Engineer: The target is a TfoX C-terminal domain-containing protein from Enterococcus rivorum: MKIEDVDGIGKVSSGKLKKVGIHTAEKLDEVGSKAAFLLVFENVDKSACLSFLYSLEAGCRRMRTVQLPLETKKDLQKFYKSLK

The starting binder is an antibody Fv, numbered sequentially along each chain: VH: QVQLQQSDAELVKPGASVKISCKASGYTFTDFFMHWAKQKPEQGLEWIGYINPEDGDTKYNEKFKGKATLTADKSSSTAYMQLNSLTSEDSAVYFCKRGAYGHWGQGTTLTVSS VL: DIQMTQSPASLSVSVGETVTITCRASENIGIQLAWYQQKQGKSPQLLVYAADKLADGVPSRFSGSGSGTQYSLKINSLQSEDFGSYYCQHSRNQSLTFGGGTRLEIK

The two are predicted to dock like this:
């Protein structure tokens, strides 16, 4: 599945993922949301936000971000805050 | 294919300045931060700083503030590092690298000798 | 500043052995840790990013692990082309810090 076809991953977000070598949903699954976020954050975009991280995890789970479990959002938020 | 081509080796006298270039090809130059690192012979690696070629934003290792100045030229897809007030302690190989986890240039050897 | 302590500084091993190199950070760096290989006279090459993700084209005998403050690079079934220097790097606080390096020599 092309990365631009993943629900919740918009045009801008898919463009950033492609820059760091993530062109498919399967590659995103292999890399994982946190590592994919770091590739973008540390290489191309220091302004990458928490909603982008949520969309990466939701993309890995093939769901919308509003469907992410609360514990997952808390874990991602903790990870994100540790980068600031 | 991604390439970072650095300028040739330099032999300079103490007190001089030098400007090392890193020409990028095989990708969009402004999409990635450019980092610089120093490696003395038979020694480890030291981070100098980075520049964002898109807007010129920089960050330096405190050790290299005042020693190094990072610039980028979008039109030539080339990053530059100027080193000032050279001493023998500045003799090293200097690398540019694309992003935090990126491709490296081939290195530029700087020799500061009286 | 977050310091990286890498060990051992050098190691002499035979082809086919398993090697582990470690890095310790002075503060929690999460998964913001990479490993590089550098051959004599060459540029460093990325082996591992985000603590445990193998870079494209790196042989599966290499693996990274760890989080928080303690990290390892493991090389299974060492090959003659694996000889060289190895460095860890953190990328915490939008800065980079390298470990002191490990020189891996083939016995």
């Amino acid at each position: 599945m092309k990365i631009e076809d993943v629900d919740g991953i918009g045009k801008v977000s898919s463009g950033k993922l492609k820059k760091v070598g993530i062109h498919t949903a399967e590659k995103l699954d292999e890399v994982g949301s946190k590592a994919a976020f770091l590739l973008v954050f540390e290489n191309v975009d220091k302004s990458a936000c928490l909603s982008f991280l949520y969309s990466l995890e939701a993309g890995c789970r093939r769901m919308r971000t509003v469907q992410l479990p609360l514990e997952t959002k808390k874990d991602l938020q903790k990870f994100y805050k540790s980068l600031k | 294919q991604v390439q970072l081509q650095q300028s040739d080796a330099e032999l300079v006298k103490p007190g001089a300045s030098v400007k090392i270039s890193c020409k990028a090809s095989g990708y969009t130059f402004t999409d990635f931060f450019m980092h610089w690192a120093k490696q003395k012979p038979e020694q480890g690696l030291e981070w100098i700083g980075y520049i964002n070629p898109e807007d010129g934003d920089t960050k330096y290792n405190e050790k290299f503030k005042g020693k190094a100045t990072l610039t980028a030229d979008k039109s030539s897809s080339t990053a530059y590092m100027q080193l000032n007030s050279l001493t023998s302690e500045d003799s090293a190989v200097y690398f540019c690298k694309r992003g935090a986890y990126g491709h490296w240039g081939q290195g530029t050897t700087l020799t500061v000798s009286s | 500043d977050i310091q990286m302590t890498q060990s051992p500084a050098s190691l002499s091993v035979s082809v086919g052995e398993t090697v582990t190199i470690t890095c310790r950070a002075s503060e929690n760096i999460g998964i913001q840790l990479a490993w590089y290989q550098q051959k004599q006279g060459k540029s460093p090459q990325l082996l591992v990013y985000a603590a445990d993700k193998l870079a494209d084209g790196v042989p599966s005998r290499f693996s990274g692990s760890g989080s928080g403050t303690q990290y390892s690079l493991k090389i299974n079934s060492l090959q003659s082309e694996d000889f060289g220097s190895y460095y860890c790097q953190h990328s915490r606080n939008q800065s980079l810090t390298f470990g002191g390096g490990t020189r891996l020599e083939i016995k």

Where does it sit?

Analyst: On a mostly helical surface, where the target's hydrophobic A35, L38, L39 and F79 accompany polar K19, K27, E42, N43 and K46. Every structure and binding outcome here comes from prediction, not measurement. Residues called heavy or light belong to the antibody, and the others to the target.

Engineer: The first round is light D56→E, in CDR-L2. What happens?

Analyst: Predicted binding is essentially unchanged. Glutamate is one carbon longer but keeps the negative charge and the salt bridge to target K27. The starting design remains the running best.

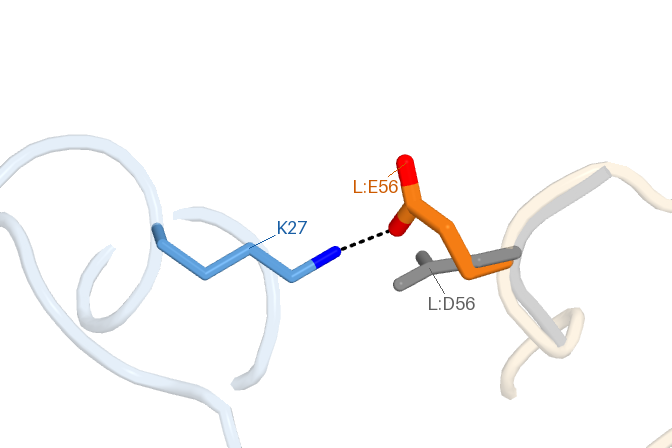
Light D56→E beside target K27, with the old side chain gray, the new one orange and the target blue. In every panel, a dashed line is a polar contact in that particular model; the discussion ignores those that don't recur across predictions.

Engineer: What about light Y49→T in the framework, with light Q94→R in CDR-L3?

Analyst: Predicted affinity is lower, so neither is kept. The tyrosine rests against target L39, which the shorter threonine hardly reaches. Arginine keeps the glutamine's contact with K46, adds F41 and hydrogen-bonds to both backbones. Lost hydrophobic contact may outweigh those gains, but the replacements aren't separated.

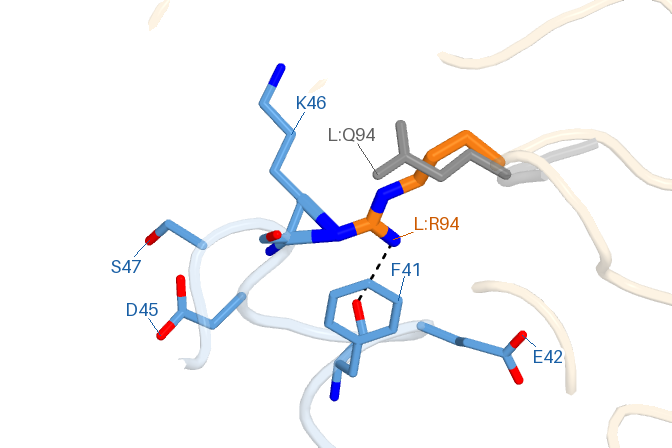
Light Q94→R with target F41, E42 and K46.

Engineer: And heavy F33→S in CDR-H1, with light A50→W in CDR-L2?

Analyst: The pair is predicted to weaken binding sharply and is dropped. No reliable pose emerges. Heavy F33 lies along target residues E42 through K46, a stretch serine is probably too small to cover. Light A50 sits against A35, where tryptophan may not fit.

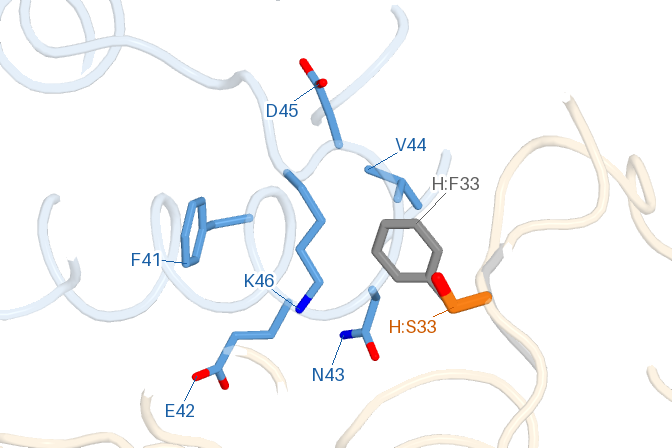
Heavy F33→S laid onto the earlier pose, beside target F41 through K46.

Engineer: How does light I31→Q in CDR-L1 fare with light R92→Y in CDR-L3?

Analyst: That scores below the running best, which stands. Isoleucine touches target K34, L38 and F79, while polar glutamine retains only F79. Tyrosine trades arginine's hydrogen bond to the S82 backbone for one to K84's, and leans on L83. Thinner hydrophobic contact at light 31 is one possible cause.

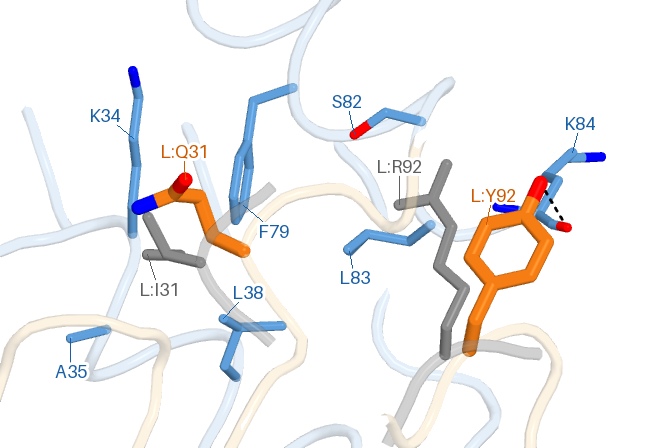
Light I31→Q and light R92→Y near target L38, F79, S82 and K84.

Engineer: Suppose CDR-H1 takes heavy D31→E and heavy F32→Y?

Analyst: They are expected to reduce affinity, and aren't kept. Glutamate preserves the salt bridge to target K19 but loses aspartate's snug fit. Tyrosine keeps the ring's contacts with K19, N43 and V44, adding a hydrogen bond to K19's backbone. However, neighboring heavy F33 loses its backbone hydrogen bond to N43, so the larger side chains may displace the loop.

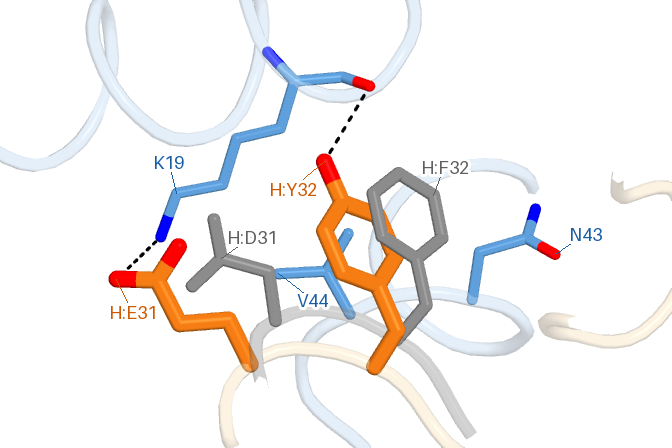
Heavy D31→E and heavy F32→Y with target K19, N43 and V44.

Engineer: What comes of light I29→V and light L33→F, both in CDR-L1?

Analyst: Predicted affinity stays about level, as does the running best. Both positions remain hydrophobic, and neither touches the target consistently before or after.

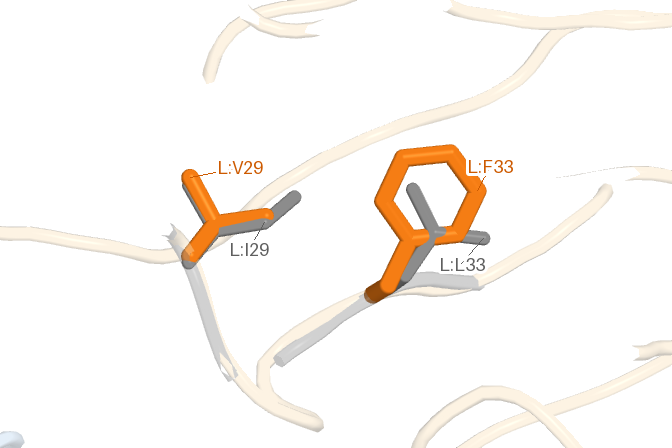
Light I29→V and light L33→F, with no target residue close enough to draw.

Engineer: And light S91→N with light Q94→Y, in CDR-L3?

Analyst: Predicted binding is reduced, so both are discarded. The antibody takes a different pose. Serine's hydrogen bond to target E42 gives way to one from asparagine to the S82 backbone, and light 94 leaves K46 for K78, F79 and S82. The short serine may help anchor the original pose, though either replacement could cause the shift.

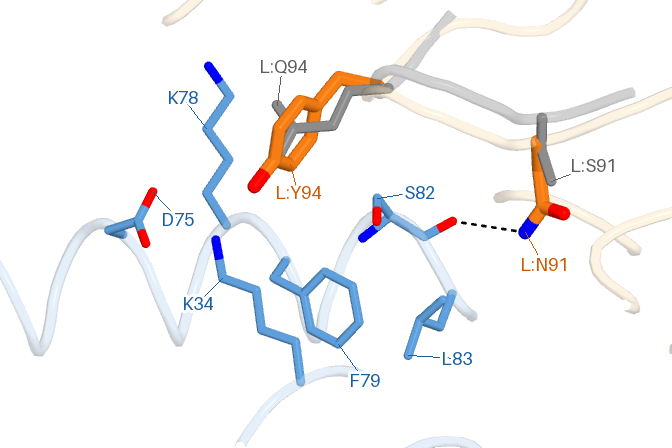
Light S91→N and light Q94→Y near target K78, F79 and S82, with the old binder laid onto the new pose.

Engineer: What about heavy E54→D in CDR-H2, with light Q94→F?

Analyst: Predicted binding is improved, and this becomes the running best. Phenylalanine keeps the contact with target K46 and adds F41, plausibly because a nonpolar ring suits another ring and lysine's carbon chain. Neither acid at heavy 54 has a lasting target contact, though a contribution can't be excluded.

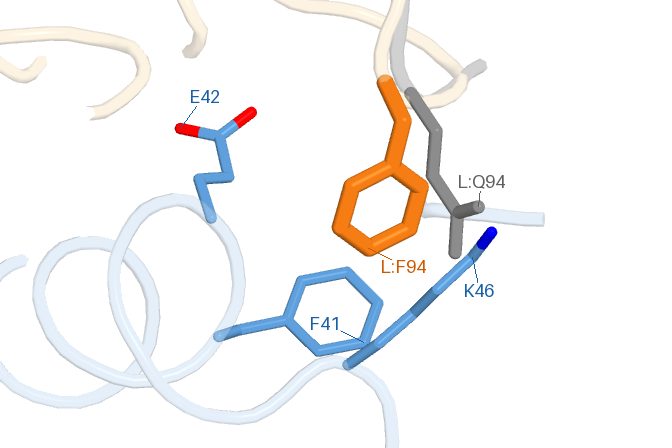
Light Q94→F with target F41, E42 and K46.

Engineer: From there, light I31→E with light Y49→Q?

Analyst: Predicted affinity is far lower, and neither carries forward. Where isoleucine meets target L38 and F79, glutamate only grazes L38. Glutamine still reaches L39, but without an aromatic face. Charged and polar groups probably suit this hydrophobic patch poorly.

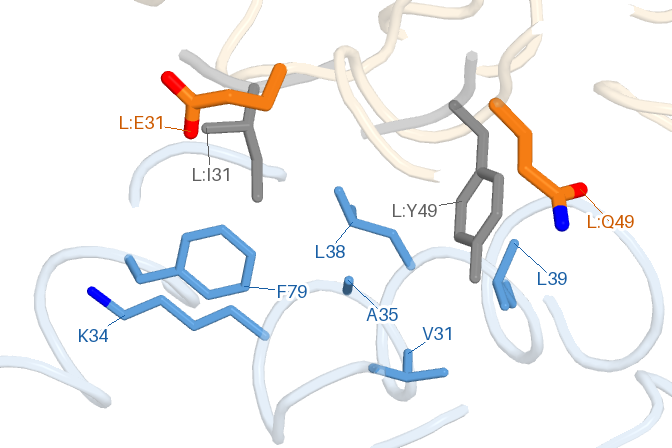
Light I31→E and light Y49→Q near target L38, L39 and F79.

Engineer: How about heavy Y101→I in CDR-H3, with light N93→G in CDR-L3?

Analyst: Together they are expected to enhance affinity, and both join the running best. Isoleucine gives up tyrosine's hydrogen bond and contact with target E42, settles against L39 and keeps the backbone hydrogen bond to N43. Glycine loses only a glancing contact with L83, while light F94 gains E42. Better hydrophobic fit or a more flexible loop could be responsible.

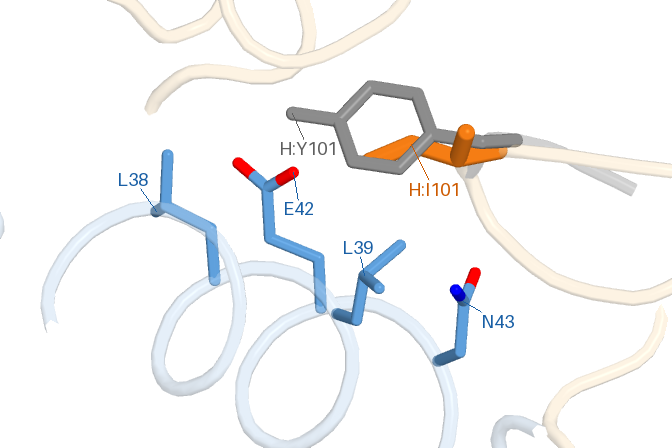
Heavy Y101→I with target L39, E42 and N43.

Engineer: And light K53→N alone, in CDR-L2?

Analyst: It scores about even with the running best and isn't adopted. Asparagine keeps the hydrogen bond to target V31's backbone but loses lysine's contact with A35, suggesting that the charge and that contact matter little.

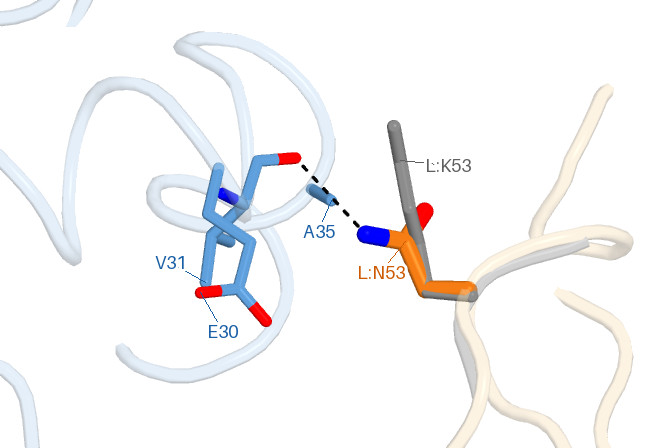
Light K53→N near target V31 and A35.

Engineer: What does light Y49→K do with light D56→E?

Analyst: Predicted binding is greatly reduced, so the running best holds. The complex can't be modelled with confidence. Since light D56→E alone is neutral in the starting design and keeps the bridge to target K27, suspicion falls on lysine, which replaces the ring against L39 with a charged chain.

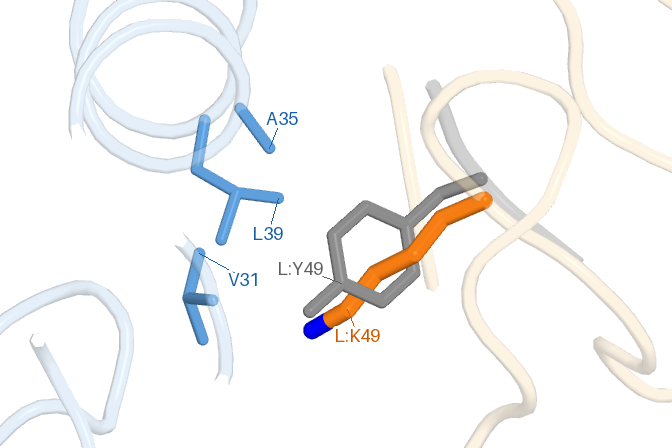
Light Y49→K laid onto the earlier pose, near target A35 and L39.

Engineer: And light A50→M with light R92→I?

Analyst: This scores far below the running best and is set aside. Methionine extends beyond alanine's contact with target A35 to L38 and L39, but light I31 loses F79 and light Q32 loses L83, which suggests crowding. Isoleucine, lacking a side-chain donor, also forfeits arginine's hydrogen bond to S82.

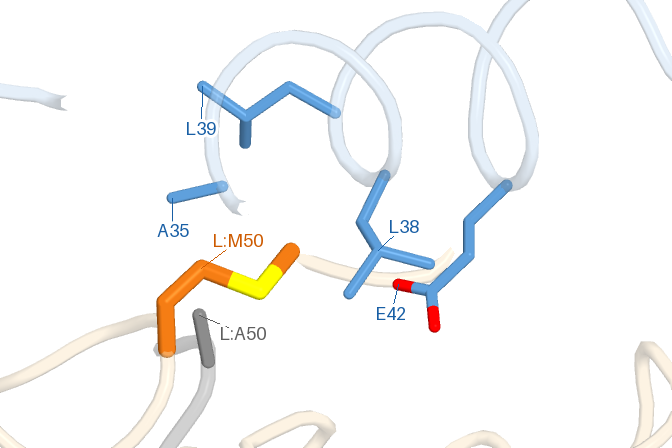
Light A50→M with target A35, L38 and L39.

Engineer: What of heavy D57→Y in CDR-H2, with heavy A100→K in CDR-H3?

Analyst: They are predicted to weaken binding severely, and neither stays. The pose becomes too uncertain to read. Tyrosine can't reproduce aspartate's salt bridge to target K46. Alanine fits against E42 while its backbone bonds to N43, so lysine may be too bulky despite its complementary charge.

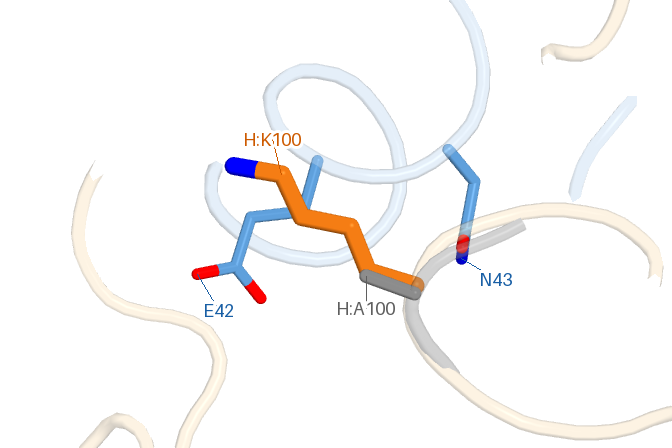
Heavy A100→K laid onto the earlier pose, beside target E42 and N43.

Engineer: And heavy N52→K, in CDR-H2?

Analyst: Predicted affinity is higher, making this the running best. Asparagine has no consistent target contact and lysine merely brushes V44, so the contacts don't explain the gain.

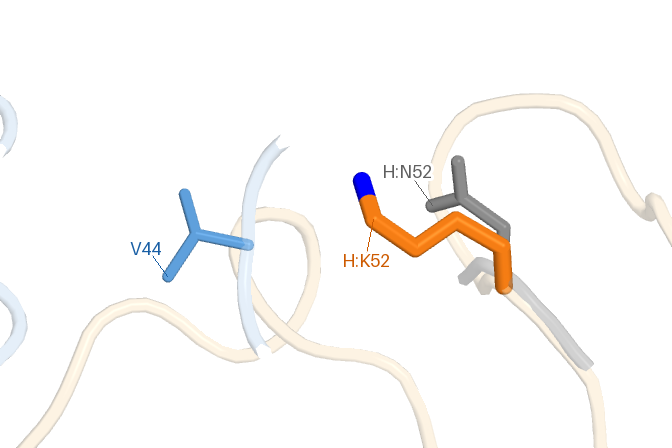
Heavy N52→K near target V44.

Engineer: Which design is best overall?

Analyst: That one, with heavy N52→K, E54→D and Y101→I, plus light N93→G and Q94→F. It scores far above the start, with a confidently predicted interface. Its sequence is: VH: QVQLQQSDAELVKPGASVKISCKASGYTFTDFFMHWAKQKPEQGLEWIGYIKPDDGDTKYNEKFKGKATLTADKSSSTAYMQLNSLTSEDSAVYFCKRGAIGHWGQGTTLTVSS VL: DIQMTQSPASLSVSVGETVTITCRASENIGIQLAWYQQKQGKSPQLLVYAADKLADGVPSRFSGSGSGTQYSLKINSLQSEDFGSYYCQHSRGFSLTFGGGTRLEIK

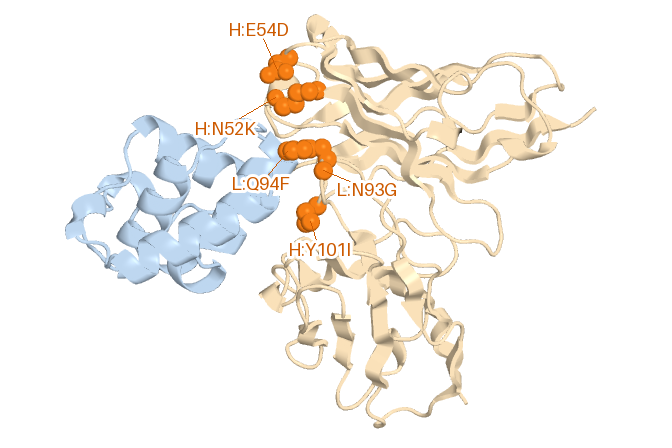
The final complex, with the target pale blue, the binder pale orange and the changed side chains as orange spheres.

Engineer: So what does this target want?

Analyst: The predictions favor hydrophobic cover: light I31 on L38 and F79, light Y49 on L39, light F94 on F41 and K46, and heavy F32 and F33 around N43. Small residues suit light 50, against A35, and heavy 100, against E42.

Polar partners complete the modelled interface. Acids at heavy 31, light 56 and heavy 57 meet target K19, K27 and K46. Light Q32 and S91 hydrogen-bond to E42, light R92 to the S82 backbone, and the backbones of heavy 33, 100 and 101 to N43. The predictions also favor lysine at heavy 52, for unclear reasons.

They argue against bulk at the two small positions, polar or charged replacements at light 31 and 49, and disturbing the bonds to N43. Most of that evidence comes from paired replacements, so each position's share remains an inference.